# Reading the interface of a minibinder for a TipAS domain

The target is a TipAS antibiotic-recognition domain-containing protein from Bacillota, and the sequence here may represent just one of its domains. The binding site is mostly helical, with aromatic and aliphatic side chains interspersed with charged ones.

Target sequence: MQKEAKILWGHTDAWKEFEQKNAHTDAEQAGRQLMDILTSVGAMQTLAPDAPAVQEKIAALQNHITTHFYTCTGEILASLGQMYVQDDRFRKNIDKQCGEGAAEFIHRAIDIYCKKEE

The starting design is a 72-residue minibinder with three helices: MKSKFQKRLEVFMKVAKEVLKKPSSFVKALVLTDFFVYEPENGTMTEEEAREFVEDLKEKYKKIDEKRKANQ

The predicted pose of the binder on its target:
Amino acid sequence: MQKEAKILWGHTDAWKEFEQKNAHTDAEQAGRQLMDILTSVGAMQTLAPDAPAVQEKIAALQNHITTHFYTCTGEILASLGQMYVQDDRFRKNIDKQCGEGAAEFIHRAIDIYCKKEE
Amino acid sequence: MKSKFQKRLEVFMKVAKEVLKKPSSFVKALVLTDFFVYEPENGTMTEEEAREFVEDLKEKYKKIDEKRKANQ
Repeated sequence: MQKEAKILWGHTDAWKEFEQKNAHTDAEQAGRQLMDILTSVGAMQTLAPDAPAVQEKIAALQNHITTHFYTCTGEILASLGQMYVQDDRFRKNIDKQCGEGAAEFIHRAIDIYCKKEE
Repeated sequence: MKSKFQKRLEVFMKVAKEVLKKPSSFVKALVLTDFFVYEPENGTMTEEEAREFVEDLKEKYKKIDEKRKANQ
């Protein structure tokens, strides 16, 4: 019995999704665009993390991952945000690229965003 | 001819598929995304470096997942 590929929320084969998308897109560009979105959030650190402009950029982040990589659930997004502050490799790179303190700010903004989506 | 990035992505994906055979798509997704957010100094990644990267993140995300479940 042949079935169409089925994508389950947060439990599907994200690499199958990524490999299909990567066959038709520039993965390096998608990765750079990901960092551009994080930079945009980091540029708004003078705002509250729940500010509408900040939250709109977090929504854009989730949409970018979903469009170019795999279906990015709120659970996935929250876990990424936690890793950005927990692991010095990501904290250091994000703060260097997106502004001092950006990893912490992005993490807080993501957590707020994910609570609203509950 | 492959770019430096494409060579690094290929090494990463080869190793990640070996290390992450059993973990859920959740862990696979998170490690994949982290690859794009991490920038090694020389833009290259040996198989040994990729293995250390993937193994470390696998364990960290396993702990995150366990902690989230325990808070239920």

All structures and binding effects described here come from computed models of the complex and their scoring, not from measurement. Each mutant is made from, and compared with, the best design so far, called the reference.

## The binder's second helix and its surroundings

What happens when D34S puts a small, uncharged side chain in the binder's second helix?

Prediction: The replacement is predicted to be beneficial. Ser34 rests against the target's Phe90, just as Asp34 does, and a few contacts elsewhere disappear, including that of binder Leu20 with target Trp15. The contacts alone do not explain the gain, but a carboxylate is costly to strip of water beside a nonpolar ring, and serine may ease that cost. This mutant becomes the reference.

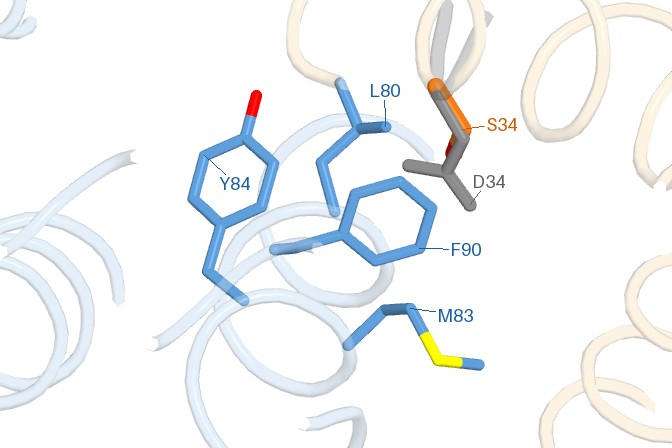
D34S is shown near target Leu80, Met83, Tyr84 and Phe90, with the old side chain in gray, the new one in orange and target residues in blue. The close-ups each come from a single predicted structure, whose polar contacts are dashed; some don't hold up in repeat predictions, and the text doesn't count them.

How does S25A, which removes a hydroxyl early in the same helix, affect the complex?

Prediction: The model finds it neutral. Binder Ser25 hydrogen-bonds to the backbone of target Thr12 and Ala14, whereas alanine only grazes Ala14. Binder Leu20 also regains its contact with target Trp15. Either the hydrogen bonds add little over what water offers, or their loss is offset. Serine stays.

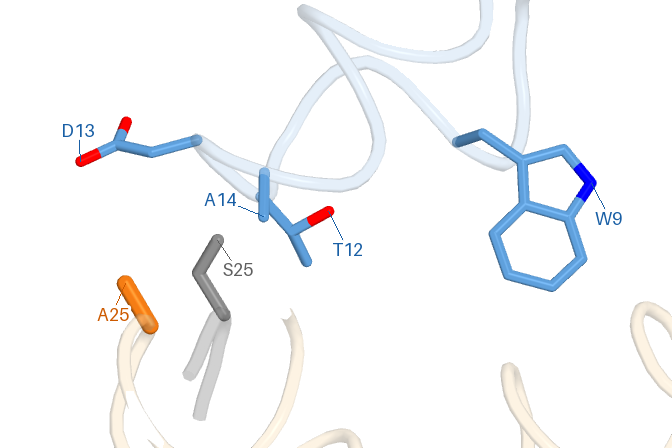
S25A is shown with target Trp9, Thr12, Asp13 and Ala14.

What follows from L32M, a change to a more flexible nonpolar side chain in the second helix?

Prediction: The mutant is about as likely to bind as the reference, by the model. Binder Leu32 lies against target Trp15 and Phe18, and methionine keeps both contacts while also reaching Tyr70. Either side chain seems to cover these rings adequately, so the reference is unchanged.

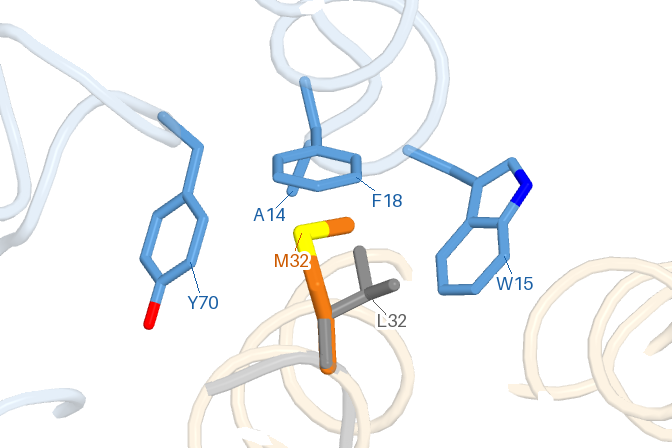
L32M is shown with target Ala14, Trp15, Phe18 and Tyr70.

Does it matter if S34T adds a methyl group at binder position 34?

Prediction: The replacement is predicted to be neutral. Threonine meets target Phe90 as serine does, while binder Leu20 and Leu57 recover contacts with target Trp15 and Met83, respectively. Two small, uncharged residues performing alike supports the idea that aspartate's charge is the drawback here. Ser34 is retained.

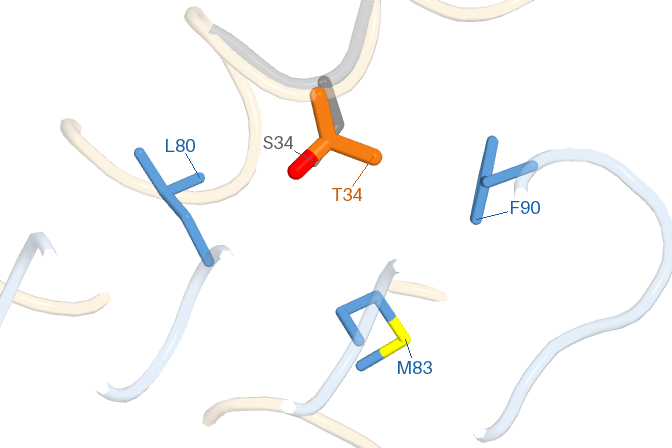
S34T is shown with target Leu80, Met83 and Phe90.

## The flanking helices and the center

What is the effect of K17S, which shortens a side chain in the binder's first helix and removes its charge?

Prediction: By the score, the two designs are about level. Binder Lys17 lies along target Trp15 and forms a salt bridge with Glu19. Serine loses the bridge and only brushes the tryptophan. Ion pairs exposed to water often contribute little, which may be the case here. The reference keeps lysine.

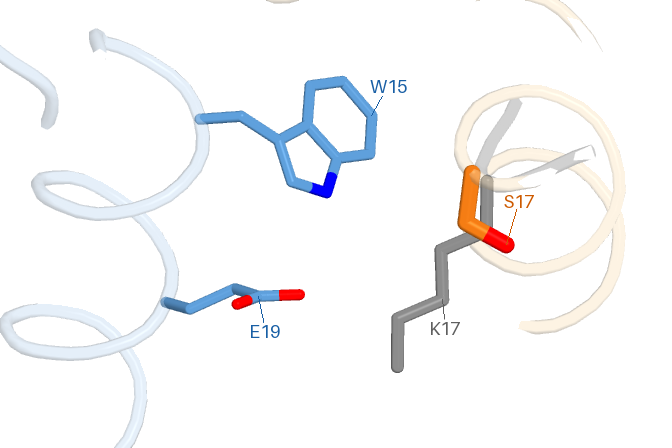
K17S is shown with target Trp15 and Glu19.

How does the complex respond when D56N turns an acid into an amide in the binder's third helix?

Prediction: The change is predicted to destabilize the complex. Binder Asp56 forms a salt bridge with target Arg89, though it also sits near the like-charged Asp87. Asparagine removes that repulsion but offers Arg89 only a hydrogen bond. The attraction apparently outweighs the repulsion, and Asp56 stays.

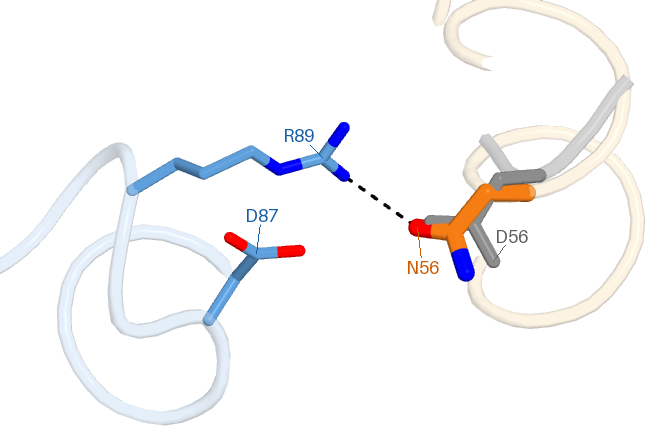
D56N is shown with target Asp87 and Arg89.

What does L9F do by introducing an aromatic ring into the first helix?

Prediction: This mutant is superior by the score. Binder Leu9 makes only glancing contact with target Asn22 and Ala27, whereas phenylalanine packs against both and reaches Phe18. The ring probably fills space that leucine leaves open. Elsewhere, binder Leu20 regains target Trp15, and binder Ile64 loosens from target Gln82. The reference now carries both D34S and L9F.

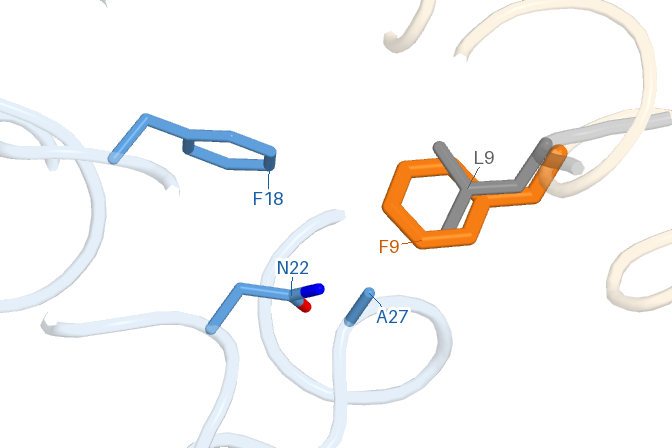
L9F is shown with target Phe18, Asn22 and Ala27.

What about L30F, the same exchange in the second helix?

Prediction: The model makes this mutant far less likely to bind. Binder Leu30 nestles against target Ile76, Ser79 and Leu80, but phenylalanine keeps only Leu80. In the binder's third helix, Phe53 loses target Arg89 and Lys60 loses target Met83. A rigid ring seems to fit poorly where leucine is already well packed, disturbing the neighboring helix too. Leu30 is kept.

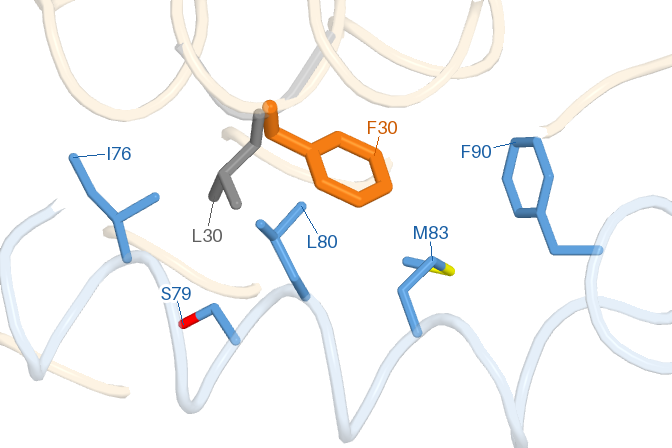
L30F is shown with target Ile76, Ser79, Leu80, Met83 and Phe90.

## Around the target's Trp15 and Phe18

How does a ring fare at binder position 32, in L32F?

Prediction: The predicted effect is neutral. Phenylalanine preserves leucine's contacts with target Trp15 and Phe18 and adds Phe69. Nearby, binder Lys28 trades its salt bridge with target Asp13 for packing on Trp9, and binder Ser25 loses its hydrogen bond to target Ala14. The site appears to accommodate the ring through rearrangements that roughly cancel. The reference stands.

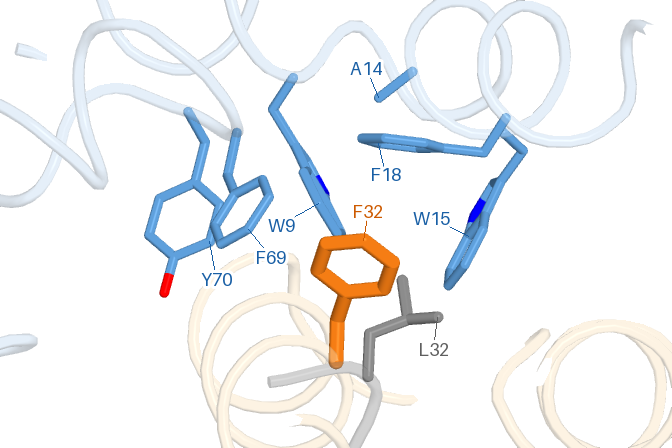
L32F is shown with target Trp9, Ala14, Trp15, Phe18, Phe69 and Tyr70.

And what if L32Q places an amide at that position?

Prediction: The replacement is predicted to be deleterious. Glutamine makes no lasting contact with the target, giving up both Trp15 and Phe18. Binder Met13 and Ala16 also lose their packing on target Phe18 and Trp15, respectively. Since leucine, methionine and phenylalanine perform alike, nonpolar character seems to matter more than exact shape. Leucine remains.

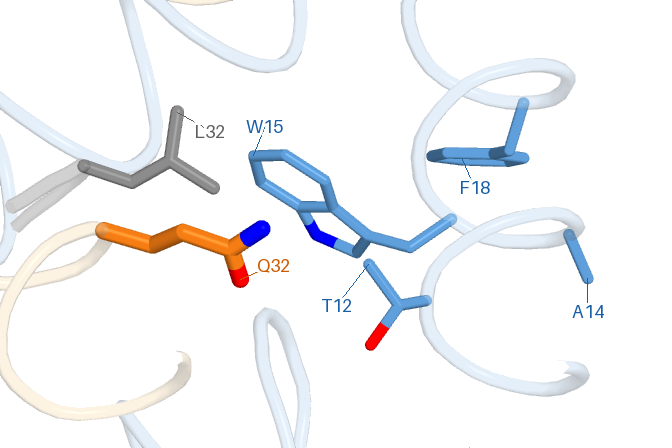
L32Q is shown with target Thr12, Ala14, Trp15 and Phe18.

What comes of F36S, which exchanges a ring for a hydroxyl late in the second helix?

Prediction: The mutant is inferior by the score. Binder Phe36 spans target Phe18, Ala27, Gly31 and Phe69, while serine merely skims Gly31, Leu34, Met35 and Phe69. Small residues such as glycine and alanine leave hollows on a helix surface that a ring can fill, and serine probably leaves this one largely empty. Phe36 is retained.

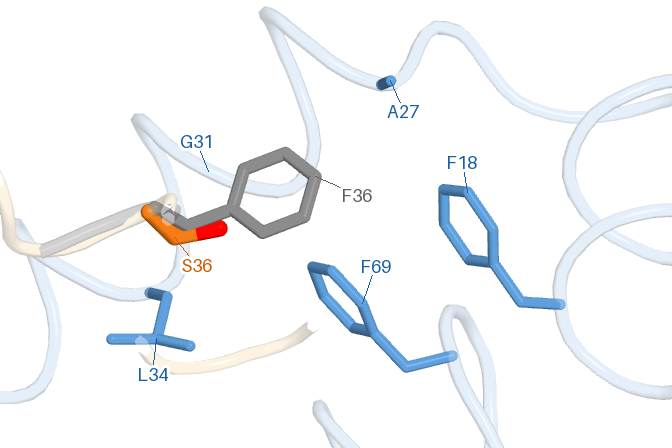
F36S is shown with target Phe18, Ala27, Gly31, Leu34 and Phe69.

How does K28E, a charge reversal in the second helix, compare with the reference?

Prediction: Binding becomes less likely, by the model. Binder Lys28 forms a salt bridge with target Asp13, and glutamate puts a negative charge beside that same acid. Binder Leu20 also slips off target Trp15. Because L32F loses this bridge without a net penalty, the new repulsion may matter more than the missing attraction. Lys28 stays.

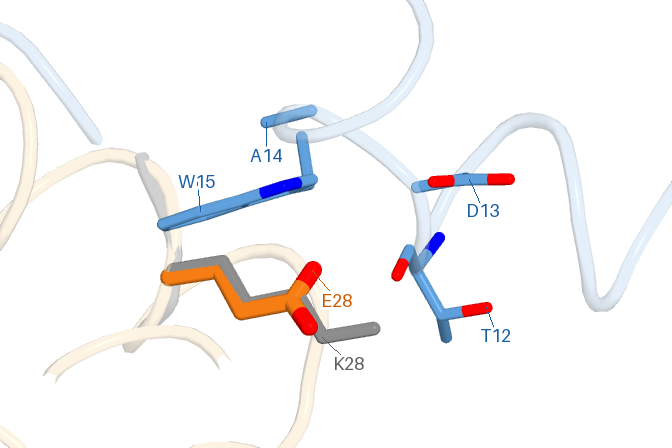
K28E is shown with target Thr12, Asp13, Ala14 and Trp15.

## The far end of the binder's third helix

What happens when R68A trims a long, basic side chain to a methyl group?

Prediction: The replacement is predicted to destabilize the complex. Binder Arg68 both packs against target Glu75 and forms a salt bridge with it, while alanine has no persistent target contact. Charge and bulk are removed together, so this mutant alone cannot show which matters. It is not carried forward.

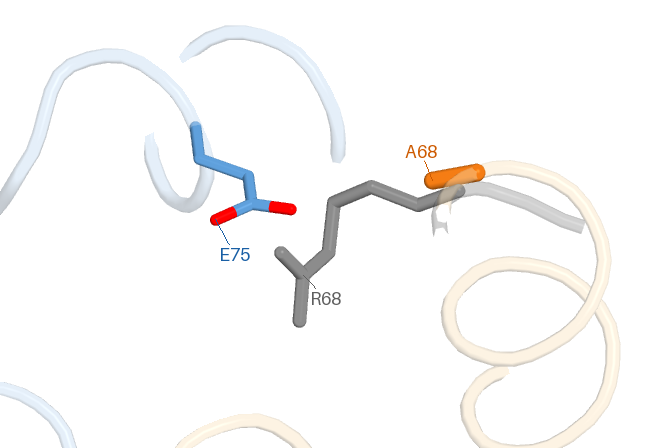
R68A is shown with target Glu75.

What if binder position 68 instead receives leucine, in R68L?

Prediction: This one is predicted to be neutral. Leucine cannot form the salt bridge and touches target Glu75 and Ser79 only lightly, yet it avoids alanine's penalty. A larger side chain may suffice by partly covering this edge of the site. Binder Leu32 gains a contact with target Tyr70, but it does so with R68A too, so that cannot explain the difference. The reference keeps arginine.

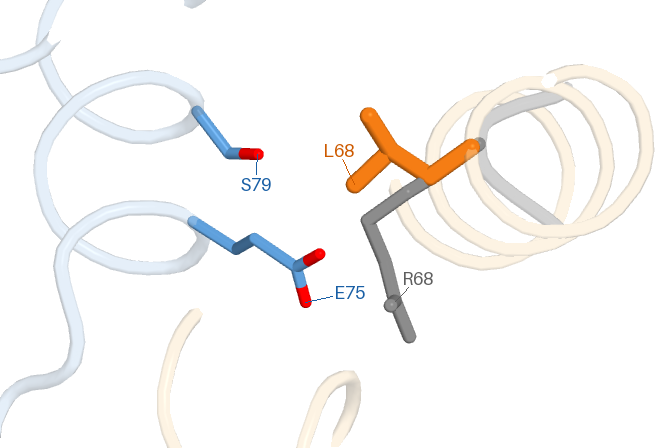
R68L is shown with target Glu75 and Ser79.

Does I64L, which moves a side-chain branch one helical turn earlier, make a difference?

Prediction: The score is essentially unchanged. Binder Ile64 has only marginal contact with target Ser79, Gln82 and Met83, and leucine grazes just the first two. A few contacts elsewhere lapse, including binder Leu30 with target Ile76, at no evident cost. Such a loosely engaged position seems indifferent to the branching, and Ile64 stays.

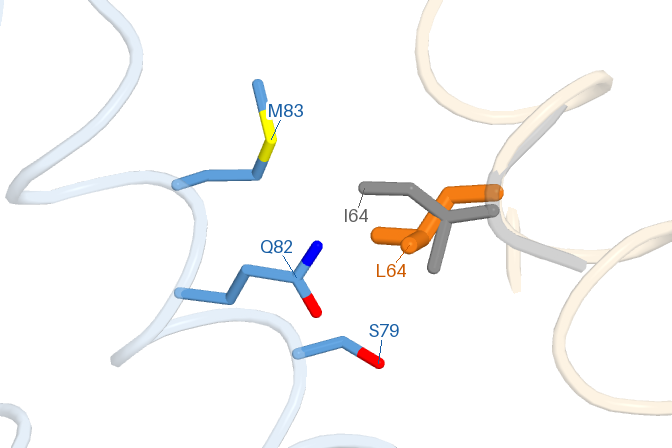
I64L is shown with target Ser79, Gln82 and Met83.

How does R68I, with its beta-branched side chain, perform?

Prediction: The model rates it about as likely to bind as the reference. Like leucine, isoleucine gives up the salt bridge with target Glu75 and just brushes Glu75 and Ser79. Taken together, the replacements at binder position 68 suggest that some bulk is needed but positive charge is optional. Arg68 remains.

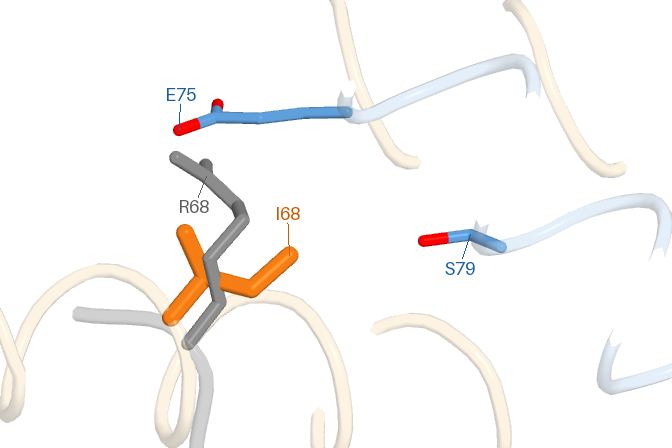
R68I is shown with target Glu75 and Ser79.

## The loop after the binder's second helix

What is the result of Y38S, which keeps a hydroxyl in this loop but removes the ring?

Prediction: The replacement is predicted to be strongly deleterious. Binder Tyr38 packs against target Arg89 and Phe90, whereas serine retains only Phe90. The adjacent binder Val37 also loses target Phe90, though it picks up Ile94. Tyrosine's broad face probably covers the arginine and helps seat the neighboring valine, and the scattered contacts gained elsewhere do not compensate. Tyr38 is kept.

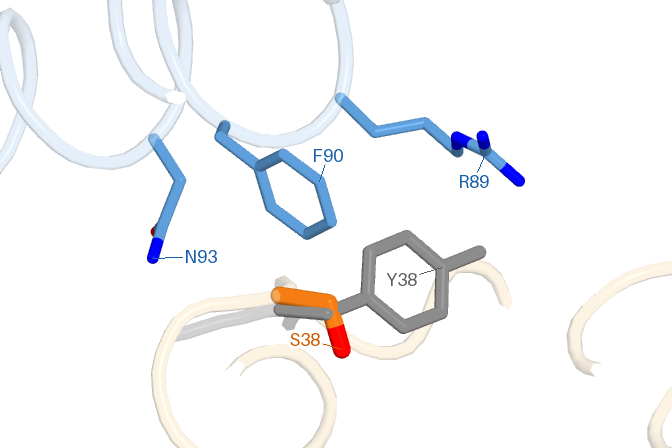
Y38S is shown with target Arg89, Phe90 and Asn93.

## What the target wants from a binder

The best design overall combines D34S and L9F. It is far superior to the starting design by the score, and its interface is predicted with confidence.

Final sequence: MKSKFQKRFEVFMKVAKEVLKKPSSFVKALVLTSFFVYEPENGTMTEEEAREFVEDLKEKYKKIDEKRKANQ

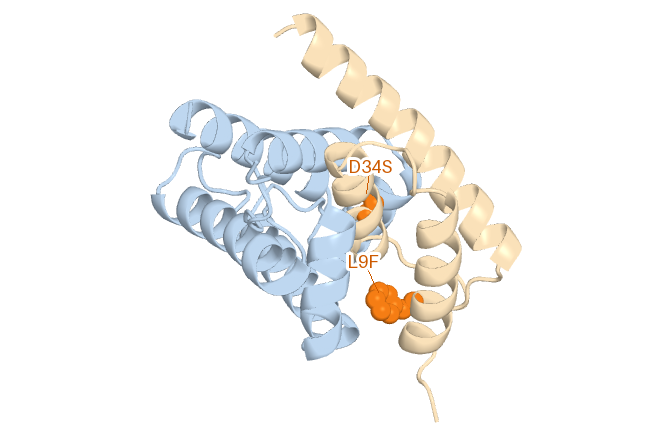
The whole final complex is shown with the target in pale blue, the binder in pale orange and the side chains that differ from the start as orange spheres.

The predictions favor a nonpolar core with side chains matched to the space available. On the binder, that means phenylalanine at positions 9 and 36, near target Phe18 and Ala27, and tyrosine at 38 against target Arg89 and Phe90. Binder position 30 favors leucine against target Ile76, Ser79 and Leu80, while position 32 accepts leucine, methionine or phenylalanine against target Trp15 and Phe18. Binder position 34 does best with a small, uncharged residue, serine or threonine, beside target Phe90.

Around this core, the model favors binder Asp56 paired with target Arg89, Lys28 rather than glutamate near target Asp13, and arginine, leucine or isoleucine at binder position 68 near target Glu75. Binder positions 17, 25 and 64 tolerate the replacements tried.

The choices to avoid, by these predictions, are above all phenylalanine at binder position 30 and serine at 38, followed by serine at 36, glutamine at 32, an acid at 28 or 34, asparagine at 56 and alanine at 68.